# Mutations in a minibinder against Rhodococcus wratislaviensis nitroreductase

The target was the nitroreductase of Rhodococcus wratislaviensis.

Target sequence: MVSKYSASPLESVRDHVARYESSDGADGYERRGFQCIILTHIGRRSGLLRKSPLMKVVLEGQYILVASFAGQEHNPLWVDNVLTNSFVQIQDQDEIISTSARLTNGCERESAWRAAVAAYPPYAEYQRRTSREFPLFTCQPRPGEHRGR

Starting binder sequence: QDFYDDFDFQNEALEYIMLMKQAYKAHKNGNHKEAKQILLELEDFYDTGSVKPYKPHYKKLSKLIYGSDFLKKQ

This is the structural model for those sequences.
């Protein structure tokens, strides 16, 4: 099965992804002192590849995907995509990793949340804007699929 | 204090509205394959909270595009 990429209609998002990918993160990795990754996820109904810039959060060597949606009342689109198909790709600068994303809960989620706030303090303010508990996913590399370096 | 609130990773309602406008324009211009492709992209948003107010608009648009194509192919 070959998945086709669907670029965001929003110029700012589309251009950020393009610059990041074409420069191995040299353009687009840092934004106002914080670091970004590119998440590739599969559209839950369309099967199209979608790409979303996210803040970089790492806990114990694993990427954490934070579905804050800047404190809006609803989850971002990529949450339902990831829940439907856990296979995601993460680009971090020149490193591209195929992973399985898994929703965290309990103590694991609490640790992931502390790491998220430490990496990007605005998440704490976003959480105050809403009663929605942000989904947090931990990403495990697929066996034998570590790339880059 | 420098927050990324203006970093537009997460403006999904705007994306949905822009895609619907693009599908309608493609349909009016006779580009029916393009219009259907955009409807497929819109399906990924179905039932998300951000686009729930626009679900009736999507349904009308989908009927317009598929009904027109069905008649054209017969």
């Amino acid at each position: 099965m070959v998945s086709k990429y669907s670029a965001s209609p929003l110029e700012s998002v589309r251009d950020h992804v393009a610059r990041y990918e074409s420069s191995d993160g040299a353009d687009g990795y840092e934004r106002r002192g914080f670091q970004c990754i590119i998440l590739t996820h599969i559209g839950r109904r369309s099967g199209l590849l979608r790409k979303s810039p996210l803040m970089k959060v790492v806990l114990e060597g694993q990427y954490i995907l934070v579905a804050s949606f800047a404190g809006q009342e609803h989850n971002p689109l990529w949450v339902d995509n990831v829940l439907t198909n856990s296979f995601v790709q993460i680009q971090d600068q020149d490193e591209i990793i195929s992973t399985s994303a898994r929703l965290t809960n309990g103590c694991e989620r609490e640790s992931a949340w502390r790491a998220a706030v430490a990496a990007y303090p605005p998440y704490a303010e976003y959480q105050r804007r809403t009663s929605r508990e942000f989904p947090l996913f931990t990403c495990q590399p697929r066996p034998g699929e570590h790339r880059g370096r | 204090q420098d927050f990324y609130d203006d970093f537009d990773f997460q403006n999904e309602a705007l994306e949905y509205i822009m895609l619907m406008k693009q599908a309608y324009k493609a349909h009016k211009n006779g580009n029916h394959k393009e219009a259907k492709q955009i409807l497929l992209e819109l399906e990924d948003f179905y039932d998300t909270g951000s686009v729930k107010p626009y679900k009736p608009h999507y349904k009308k648009l989908s009927k317009l595009i598929y009904g027109s194509d069905f008649l054209k192919k017969q």

All structures and binding effects described here were computed rather than measured.

## D6->S/D44->I

For mutant D6->S/D44->I, predicted affinity fell far below that of the starting design. Binder D6, in a loop, had made no lasting contact. Binder D44, in helix 2, had formed a salt bridge with target R50 and hydrogen bonds along target R44, R45 and S46, while resting against G43. The mutant could not be placed reliably on the target. Isoleucine has neither charge nor side-chain hydrogen bonding, making position 44 the likelier cause, although the mutations were not separated.

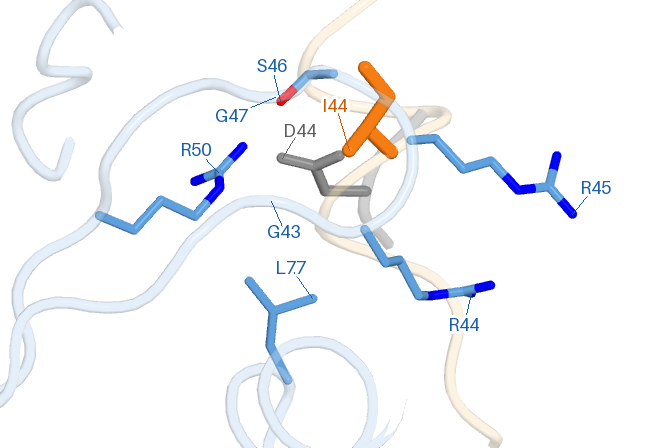
D44->I overlaid on the earlier pose, with the old side chain in gray, the new one in orange and target residues, including R44, R45, S46 and R50, in blue. Only one of the repeated predictions is pictured each time, with dashes for its possible hydrogen bonds; the description keeps to bonds found in a majority of the models.

## Q37->F

Computed against the starting design, Q37->F was strongly negative for binding. Binder Q37, in helix 2, had no persistent contact with the target, and the phenylalanine mutant had no dependable binding mode. The contacts therefore did not explain the loss.

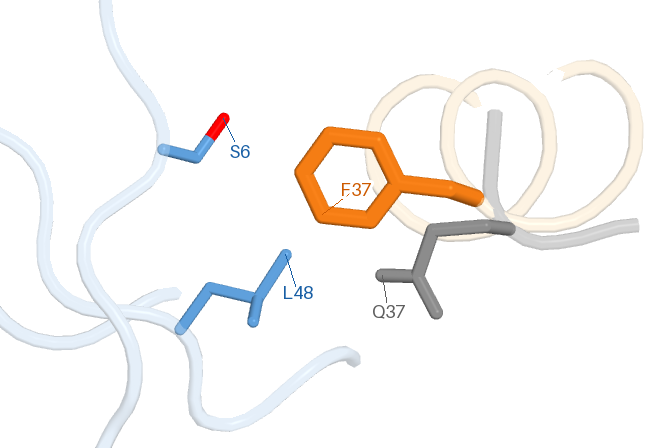
Q37->F overlaid on the earlier pose, beside target S6 and L48.

## E43->I/D44->S

If tested, E43->I/D44->S would be expected to trail the starting design. These neighbors in binder helix 2 had each paired with a target arginine, E43 with R45 and D44 with R50. The mutant's position on the target was uncertain. Removing both negative charges probably made the helix a poorer match for this basic patch.

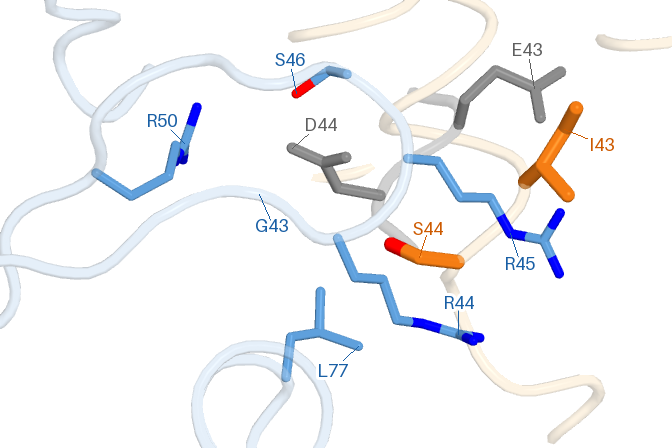
E43->I/D44->S with target G43, R44, R45, S46, R50 and L77.

## E41->T

For mutant E41->T, predicted affinity was essentially flat, and the starting design was retained. In helix 2, binder E41 had hydrogen bonded to target S6, touched L48 and made a backbone hydrogen bond to R50. Threonine kept only the bond to S6. Binder L40 gained contact with target L48, while binder E43 lost its salt bridge and D44 its packing against target R50. A small polar side chain appeared sufficient here.

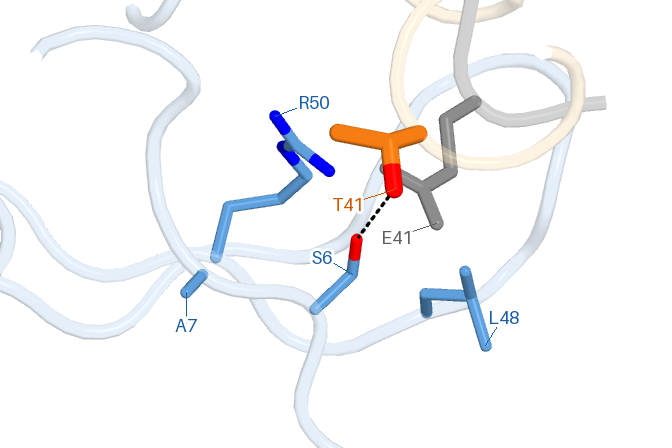
E41->T with target S6, A7, L48 and R50.

## F9->Y/L19->F

Computed against the starting design, F9->Y/L19->F was about neutral for binding and was not kept. Binder loop residue F9 had lacked a regular partner, whereas Y9 lay against target A70. In helix 1, binder F19 rested on target P9 just as leucine had. Neither the added contact nor the larger side chain brought an evident benefit in this pairing.

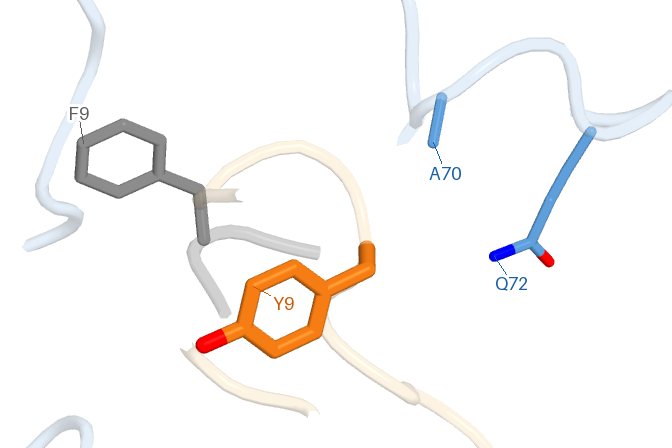
F9->Y near target A70 and Q72, with the old binder superimposed on the new pose.

## D44->N/Y46->L

In a test, D44->N/Y46->L would be expected to finish far behind the starting design. Binder Y46, in the loop after helix 2, had leaned on target R45 and made a backbone hydrogen bond to R44, beside the network around binder D44. No trustworthy pose emerged for the mutant. Asparagine has nearly the shape of aspartate but cannot form its salt bridge with target R50, suggesting that charge mattered, though loss of the tyrosine may also have contributed.

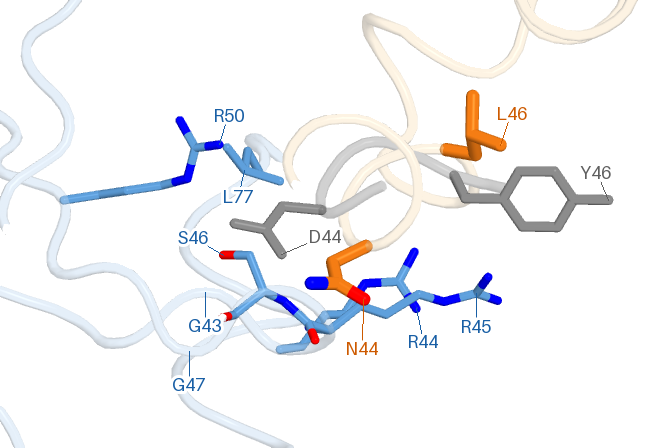
D44->N/Y46->L overlaid on the earlier pose, with target G43 through G47, R50 and L77.

## Q37->F/F45->Y

For mutant Q37->F/F45->Y, predicted affinity went up, making it the best design so far. Both positions lay in binder helix 2. Unlike the glutamine, F37 packed against target K4 and L48, whose aliphatic carbons can suit an aromatic ring. Binder Y45 preserved the contact of F45 with target L77, and binder D44 lost its backbone hydrogen bond to target R44. Because Q37->F alone had fared very poorly, the tyrosine made the difference in that background, although its unchanged contact did not reveal why.

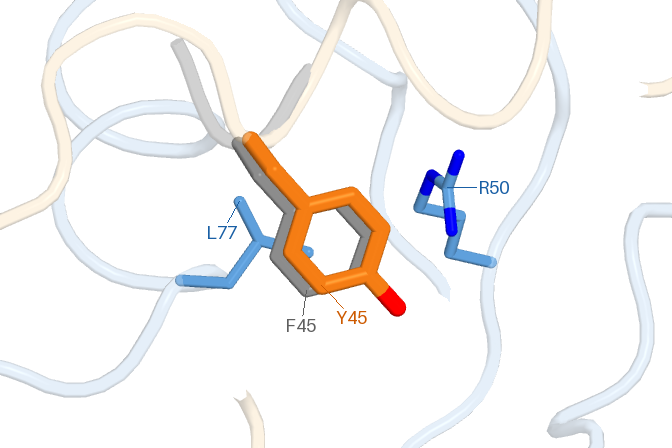
F45->Y with target R50 and L77.

## E41->N/Y46->S

Computed against the best design so far, E41->N/Y46->S was roughly flat for binding and was set aside. Binder N41 retained the glutamate's hydrogen bonds and its contact with target L48, and added a side-chain hydrogen bond to R50. Binder S46 still touched target R45 and now hydrogen bonded to it, but lacked the tyrosine's backbone bond to R44. Elsewhere, binder D47 gained salt bridges with target R44 and R45, binder D8 met target F69, and binder D44 lost a bond to the backbone of target R44. The polar contacts seemed able to rearrange without net gain.

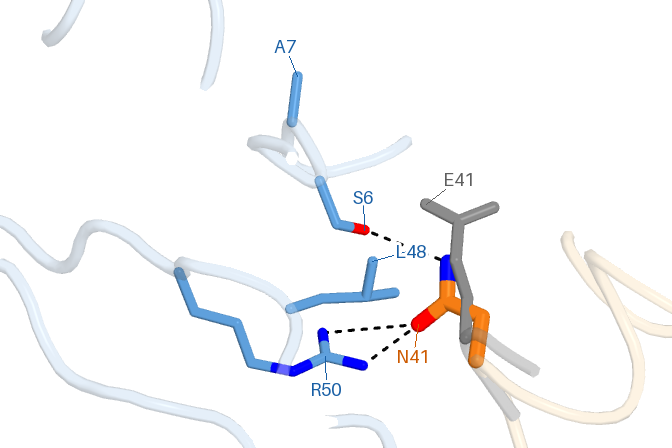
E41->N with target S6, A7, L48 and R50.

## Q10->D/D44->Q

If assayed, Q10->D/D44->Q would be expected to fall far short of the best design so far. Binder Q10, in a loop, had only grazed target V13 and F69, whereas binder D44 had bonded to the backbone of target R44, R45 and S46. The mutant found no reliable placement. Glutamine is neutral and longer than aspartate, so it plausibly fitted this site poorly, but an effect of the new charge at position 10 was not excluded.

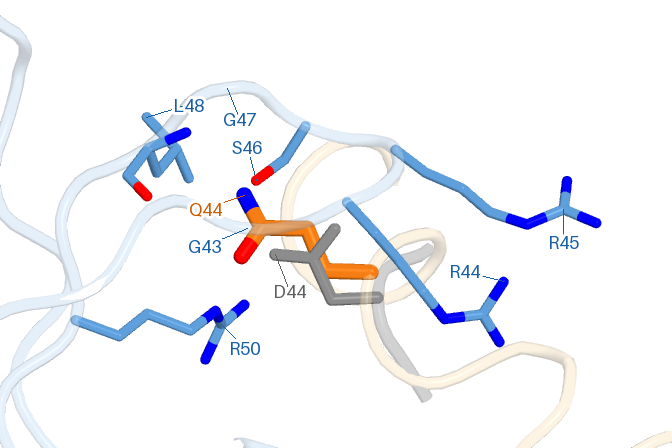
D44->Q overlaid on the earlier pose, with target G43 through L48 and R50.

## E15->V/D44->V

For mutant E15->V/D44->V, predicted affinity dropped steeply. In helix 1, binder E15 had hydrogen bonded to target S8 and lain across P9 and L10, while binder D44 had held the arginine-rich loop of the target. The modelled complex was too uncertain to assign new contacts. Valine could reproduce the polar interactions of neither side chain, so both mutations may have been costly.

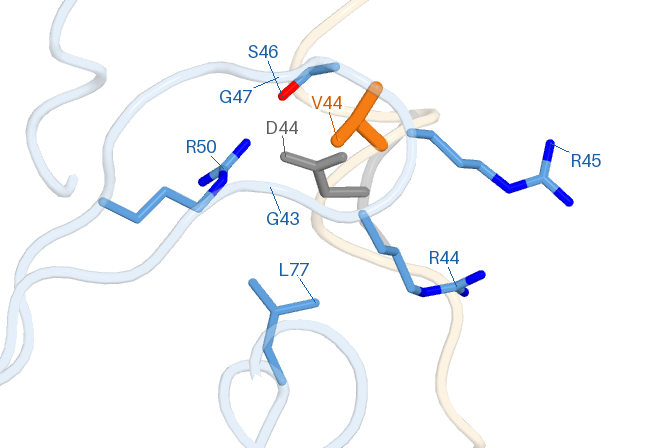
D44->V overlaid on the earlier pose, with target G43 through G47, R50 and L77.

## F9->Y/S62->K

Computed against the best design so far, F9->Y/S62->K was positive for binding, and both mutations were carried forward. In this background, binder F9 had packed against target A70 and Q72, yet Y9 made no stable contact. Binder position 62, in helix 3, had no steady partner as either serine or lysine. The contacts did not account for the gain, and since F9->Y had earlier been part of a neutral pair, neither mutation could be credited alone.

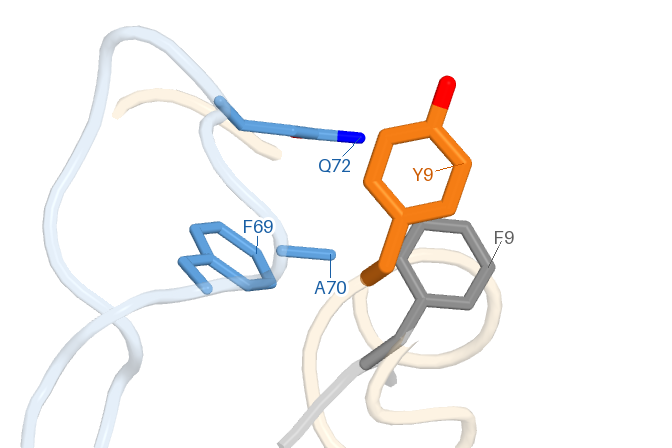
F9->Y with target F69, A70 and Q72.

## D6->W

If tested, D6->W would be expected to come out far behind the best design so far. Binder loop residue D6 had by now formed a salt bridge with target R31. Tryptophan lay against the same arginine without that pairing, and the backbone hydrogen bond from binder Y4 to target Y126 disappeared. This single mutation suggested that a small acidic side chain suited R31 better than a bulky aromatic one.

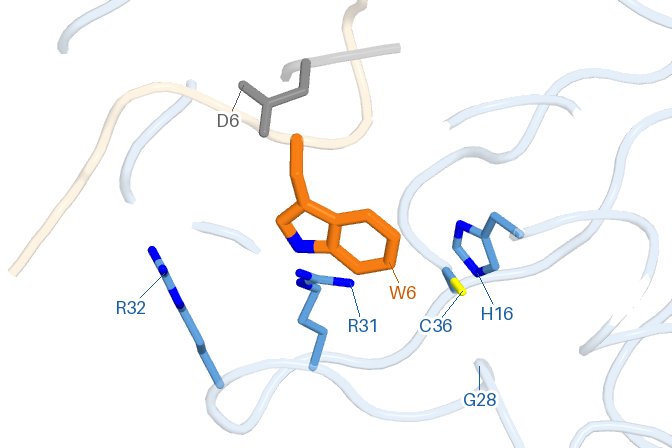
D6->W with target H16, G28, R31, R32 and C36.

## Y4->P/F7->P

For mutant Y4->P/F7->P, predicted affinity rose, and it became the best design so far. In the binder's N-terminal loop, Y4 had made a backbone hydrogen bond to target Y126, and F7 had touched target R31 and P53. Binder P4 instead settled against target strand residues C36, P53, L54 and M55, while binder P7 had no lasting contact. A compact nonpolar ring plausibly suited that hydrophobic surface, and either proline may have reduced the cost of ordering the loop. Their contributions were not separated.

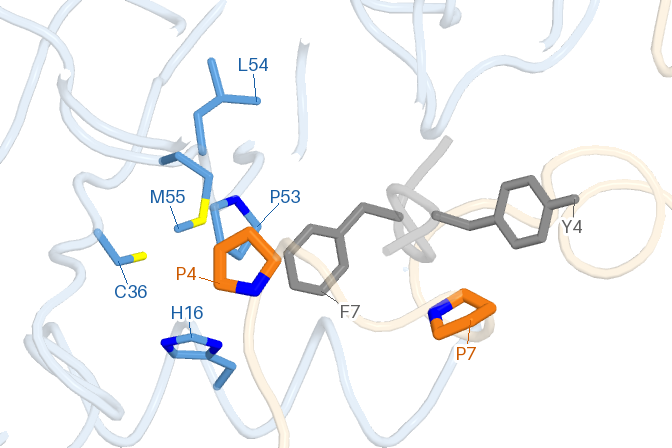
Y4->P/F7->P with target H16, C36, P53, L54 and M55, the old binder superimposed on the new pose.

## Q22->A/E43->M

Computed against the best design so far, Q22->A/E43->M was strongly negative for binding. Binder Q22, in helix 1, had merely brushed target P9, and alanine had no regular contact. Binder M43 kept the backbone hydrogen bond to target R45 and packed against it, but lacked the glutamate's salt bridge. Binder D44 also stopped packing against target R50, and binder Y46 lost its bond to target R44. New hydrogen bonds from binder Y45 to target R50 and N81 evidently did not compensate. The missing charge at position 43 was a plausible cause, though not an isolated one.

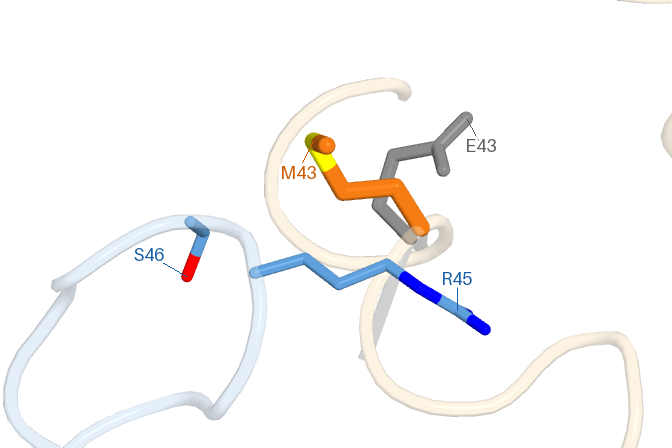
E43->M with target R45 and S46.

## E15->M/D44->N

In a test, E15->M/D44->N would be expected to lag far behind the best design so far. Binder E15 had rested on target P9 and L10, and binder D44 had maintained its hydrogen bonds and its salt bridge with target R50. No convincing pose was obtained. Asparagine at position 44 had now fared badly alongside different partner mutations, strengthening the inference that the site favored a carboxylate over an amide.

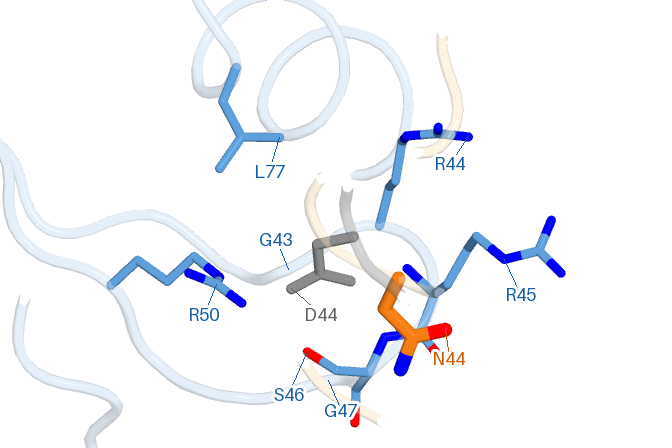
D44->N overlaid on the earlier pose, with target G43 through G47, R50 and L77.

## E12->P/L40->A

For mutant E12->P/L40->A, predicted affinity went sharply down. In helix 1, binder E12 had contacted target F69, P76 and L77 and hydrogen bonded to the L77 backbone. Proline kept only the packing against F69 and L77. In helix 2, binder L40 had covered target S46 and L48, whereas alanine scarcely reached S46. Binder Q10, N11 and E15 picked up contacts, but E41 and D44 lost packing and E43 lost its salt bridge. The mutations may together have loosened the seating of helix 2.

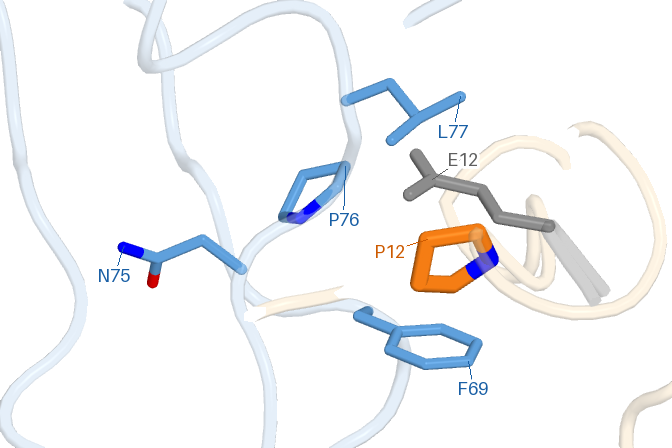
E12->P with target F69, N75, P76 and L77.

## G49->P

Computed against the best design so far, G49->P was positive for binding and was retained. In the loop after helix 2, binder G49 had only skimmed target H74, whereas proline packed against it. Further away, binder D8 gained a hydrogen bond to target S12, and binder Q10 and M18 gained packing against target A70 and L10, respectively. Proline probably helped by offering a surface to the histidine ring and stiffening a flexible loop.

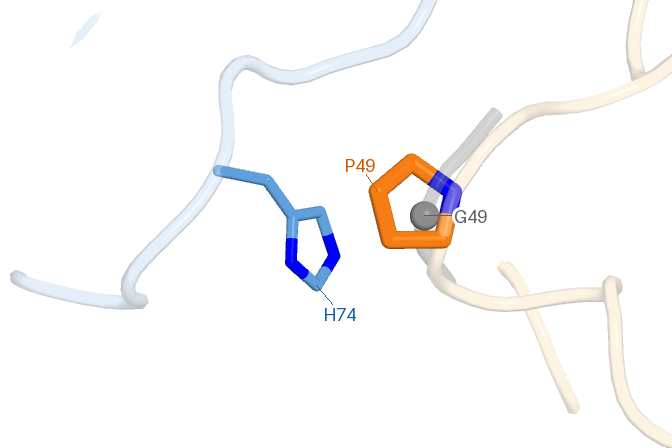
G49->P with target H74.

## D5->T/D44->Y

If assayed, D5->T/D44->Y would be expected to land far behind the best design so far. Binder loop residue D5 had formed a salt bridge with target R31, hydrogen bonded to Y120 and touched M55. Binder D44 had remained tucked against target G43, S46 and R50. The mutant could not be positioned with confidence. Both mutations removed a charge paired with arginine, and tyrosine was probably too large for the aspartate's site.

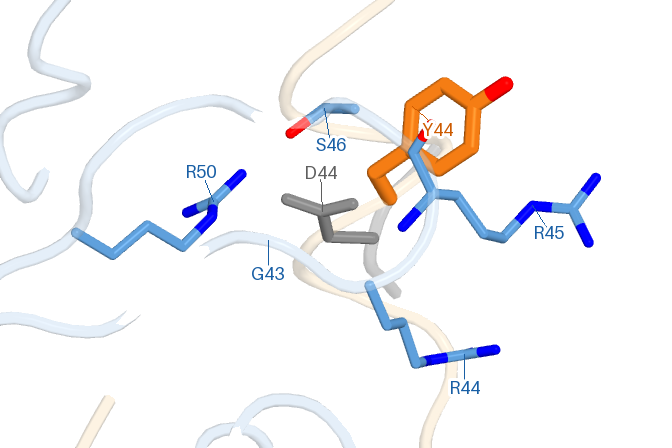
D44->Y overlaid on the earlier pose, with target G43, R44, R45, S46 and R50.

## Y45->L

For mutant Y45->L, predicted affinity went down, and the tyrosine was kept. Leucine at this position in binder helix 2 still touched target L77, but the binder shifted on the target. Binder Q1, D2 and F3 lost contacts with target R31, S12 and Y29, respectively, while binder D6 gained hydrogen bonds to target Y120 and Y126. The tyrosine may thus have helped set the binder's overall orientation.

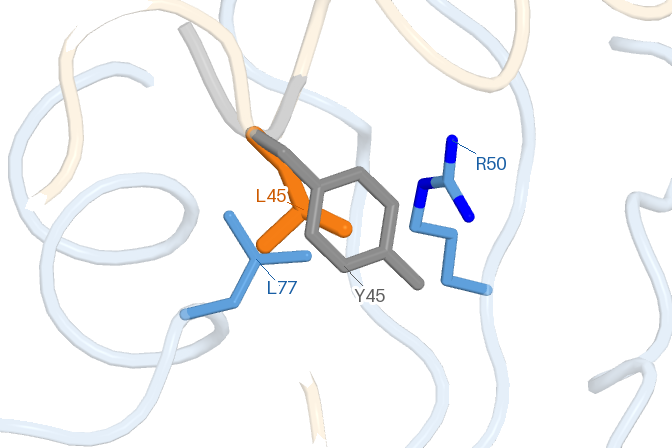
Y45->L with target R50 and L77.

## The final design

The best design overall was the one obtained with G49->P. It carried Y4->P/F7->P/F9->Y/Q37->F/F45->Y/G49->P/S62->K, was predicted to bind far better than the starting design, and had a confidently modelled interface.

Final binder sequence: QDFPDDPDYQNEALEYIMLMKQAYKAHKNGNHKEAKFILLELEDYYDTPSVKPYKPHYKKLKKLIYGSDFLKKQ

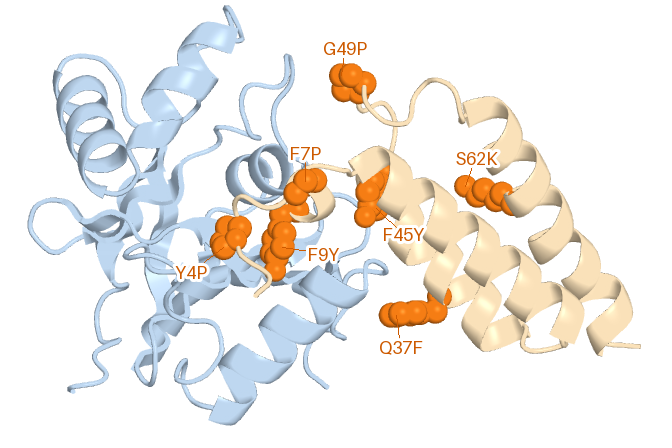
The whole final complex, with the target in pale blue, the binder in pale orange and the side chains that differ from the start as orange spheres.

## What the predictions favored

Above all, the predictions favored acidic residues in binder helix 2 facing the target's arginine-rich segment from G43 to R50. Binder D44 combined a salt bridge with hydrogen bonds to the target backbone, and binder E43 paired with target R45. Every mutant replacing either did worse, although each carried a second mutation. Around them, the preferred binder had L40 and F37 against target L48, with F37 favorable only alongside Y45, which rested on target L77. Binder position 41 tolerated the smaller polar residues threonine and asparagine.

In the binder's loops, the predictions favored proline at position 49 against target H74, and the proline pair at positions 4 and 7, with P4 on the hydrophobic strands. Acidic side chains at binder positions 5 and 6 matched target R31, with the clearer evidence for D6. In the final model, binder F3 and Y9 added aromatic packing around target F34 and H16, respectively. Binder E12 bonded to the backbone of target L77, and binder L14, E15, M18 and L19 covered target P9 and L10.

The predictions argued against neutral replacements for the acids that paired with arginines, even the similarly shaped asparagine at position 44. They also disfavored tryptophan at binder position 6, leucine at 45, phenylalanine at 37 without Y45, and proline at 12 combined with alanine at 40.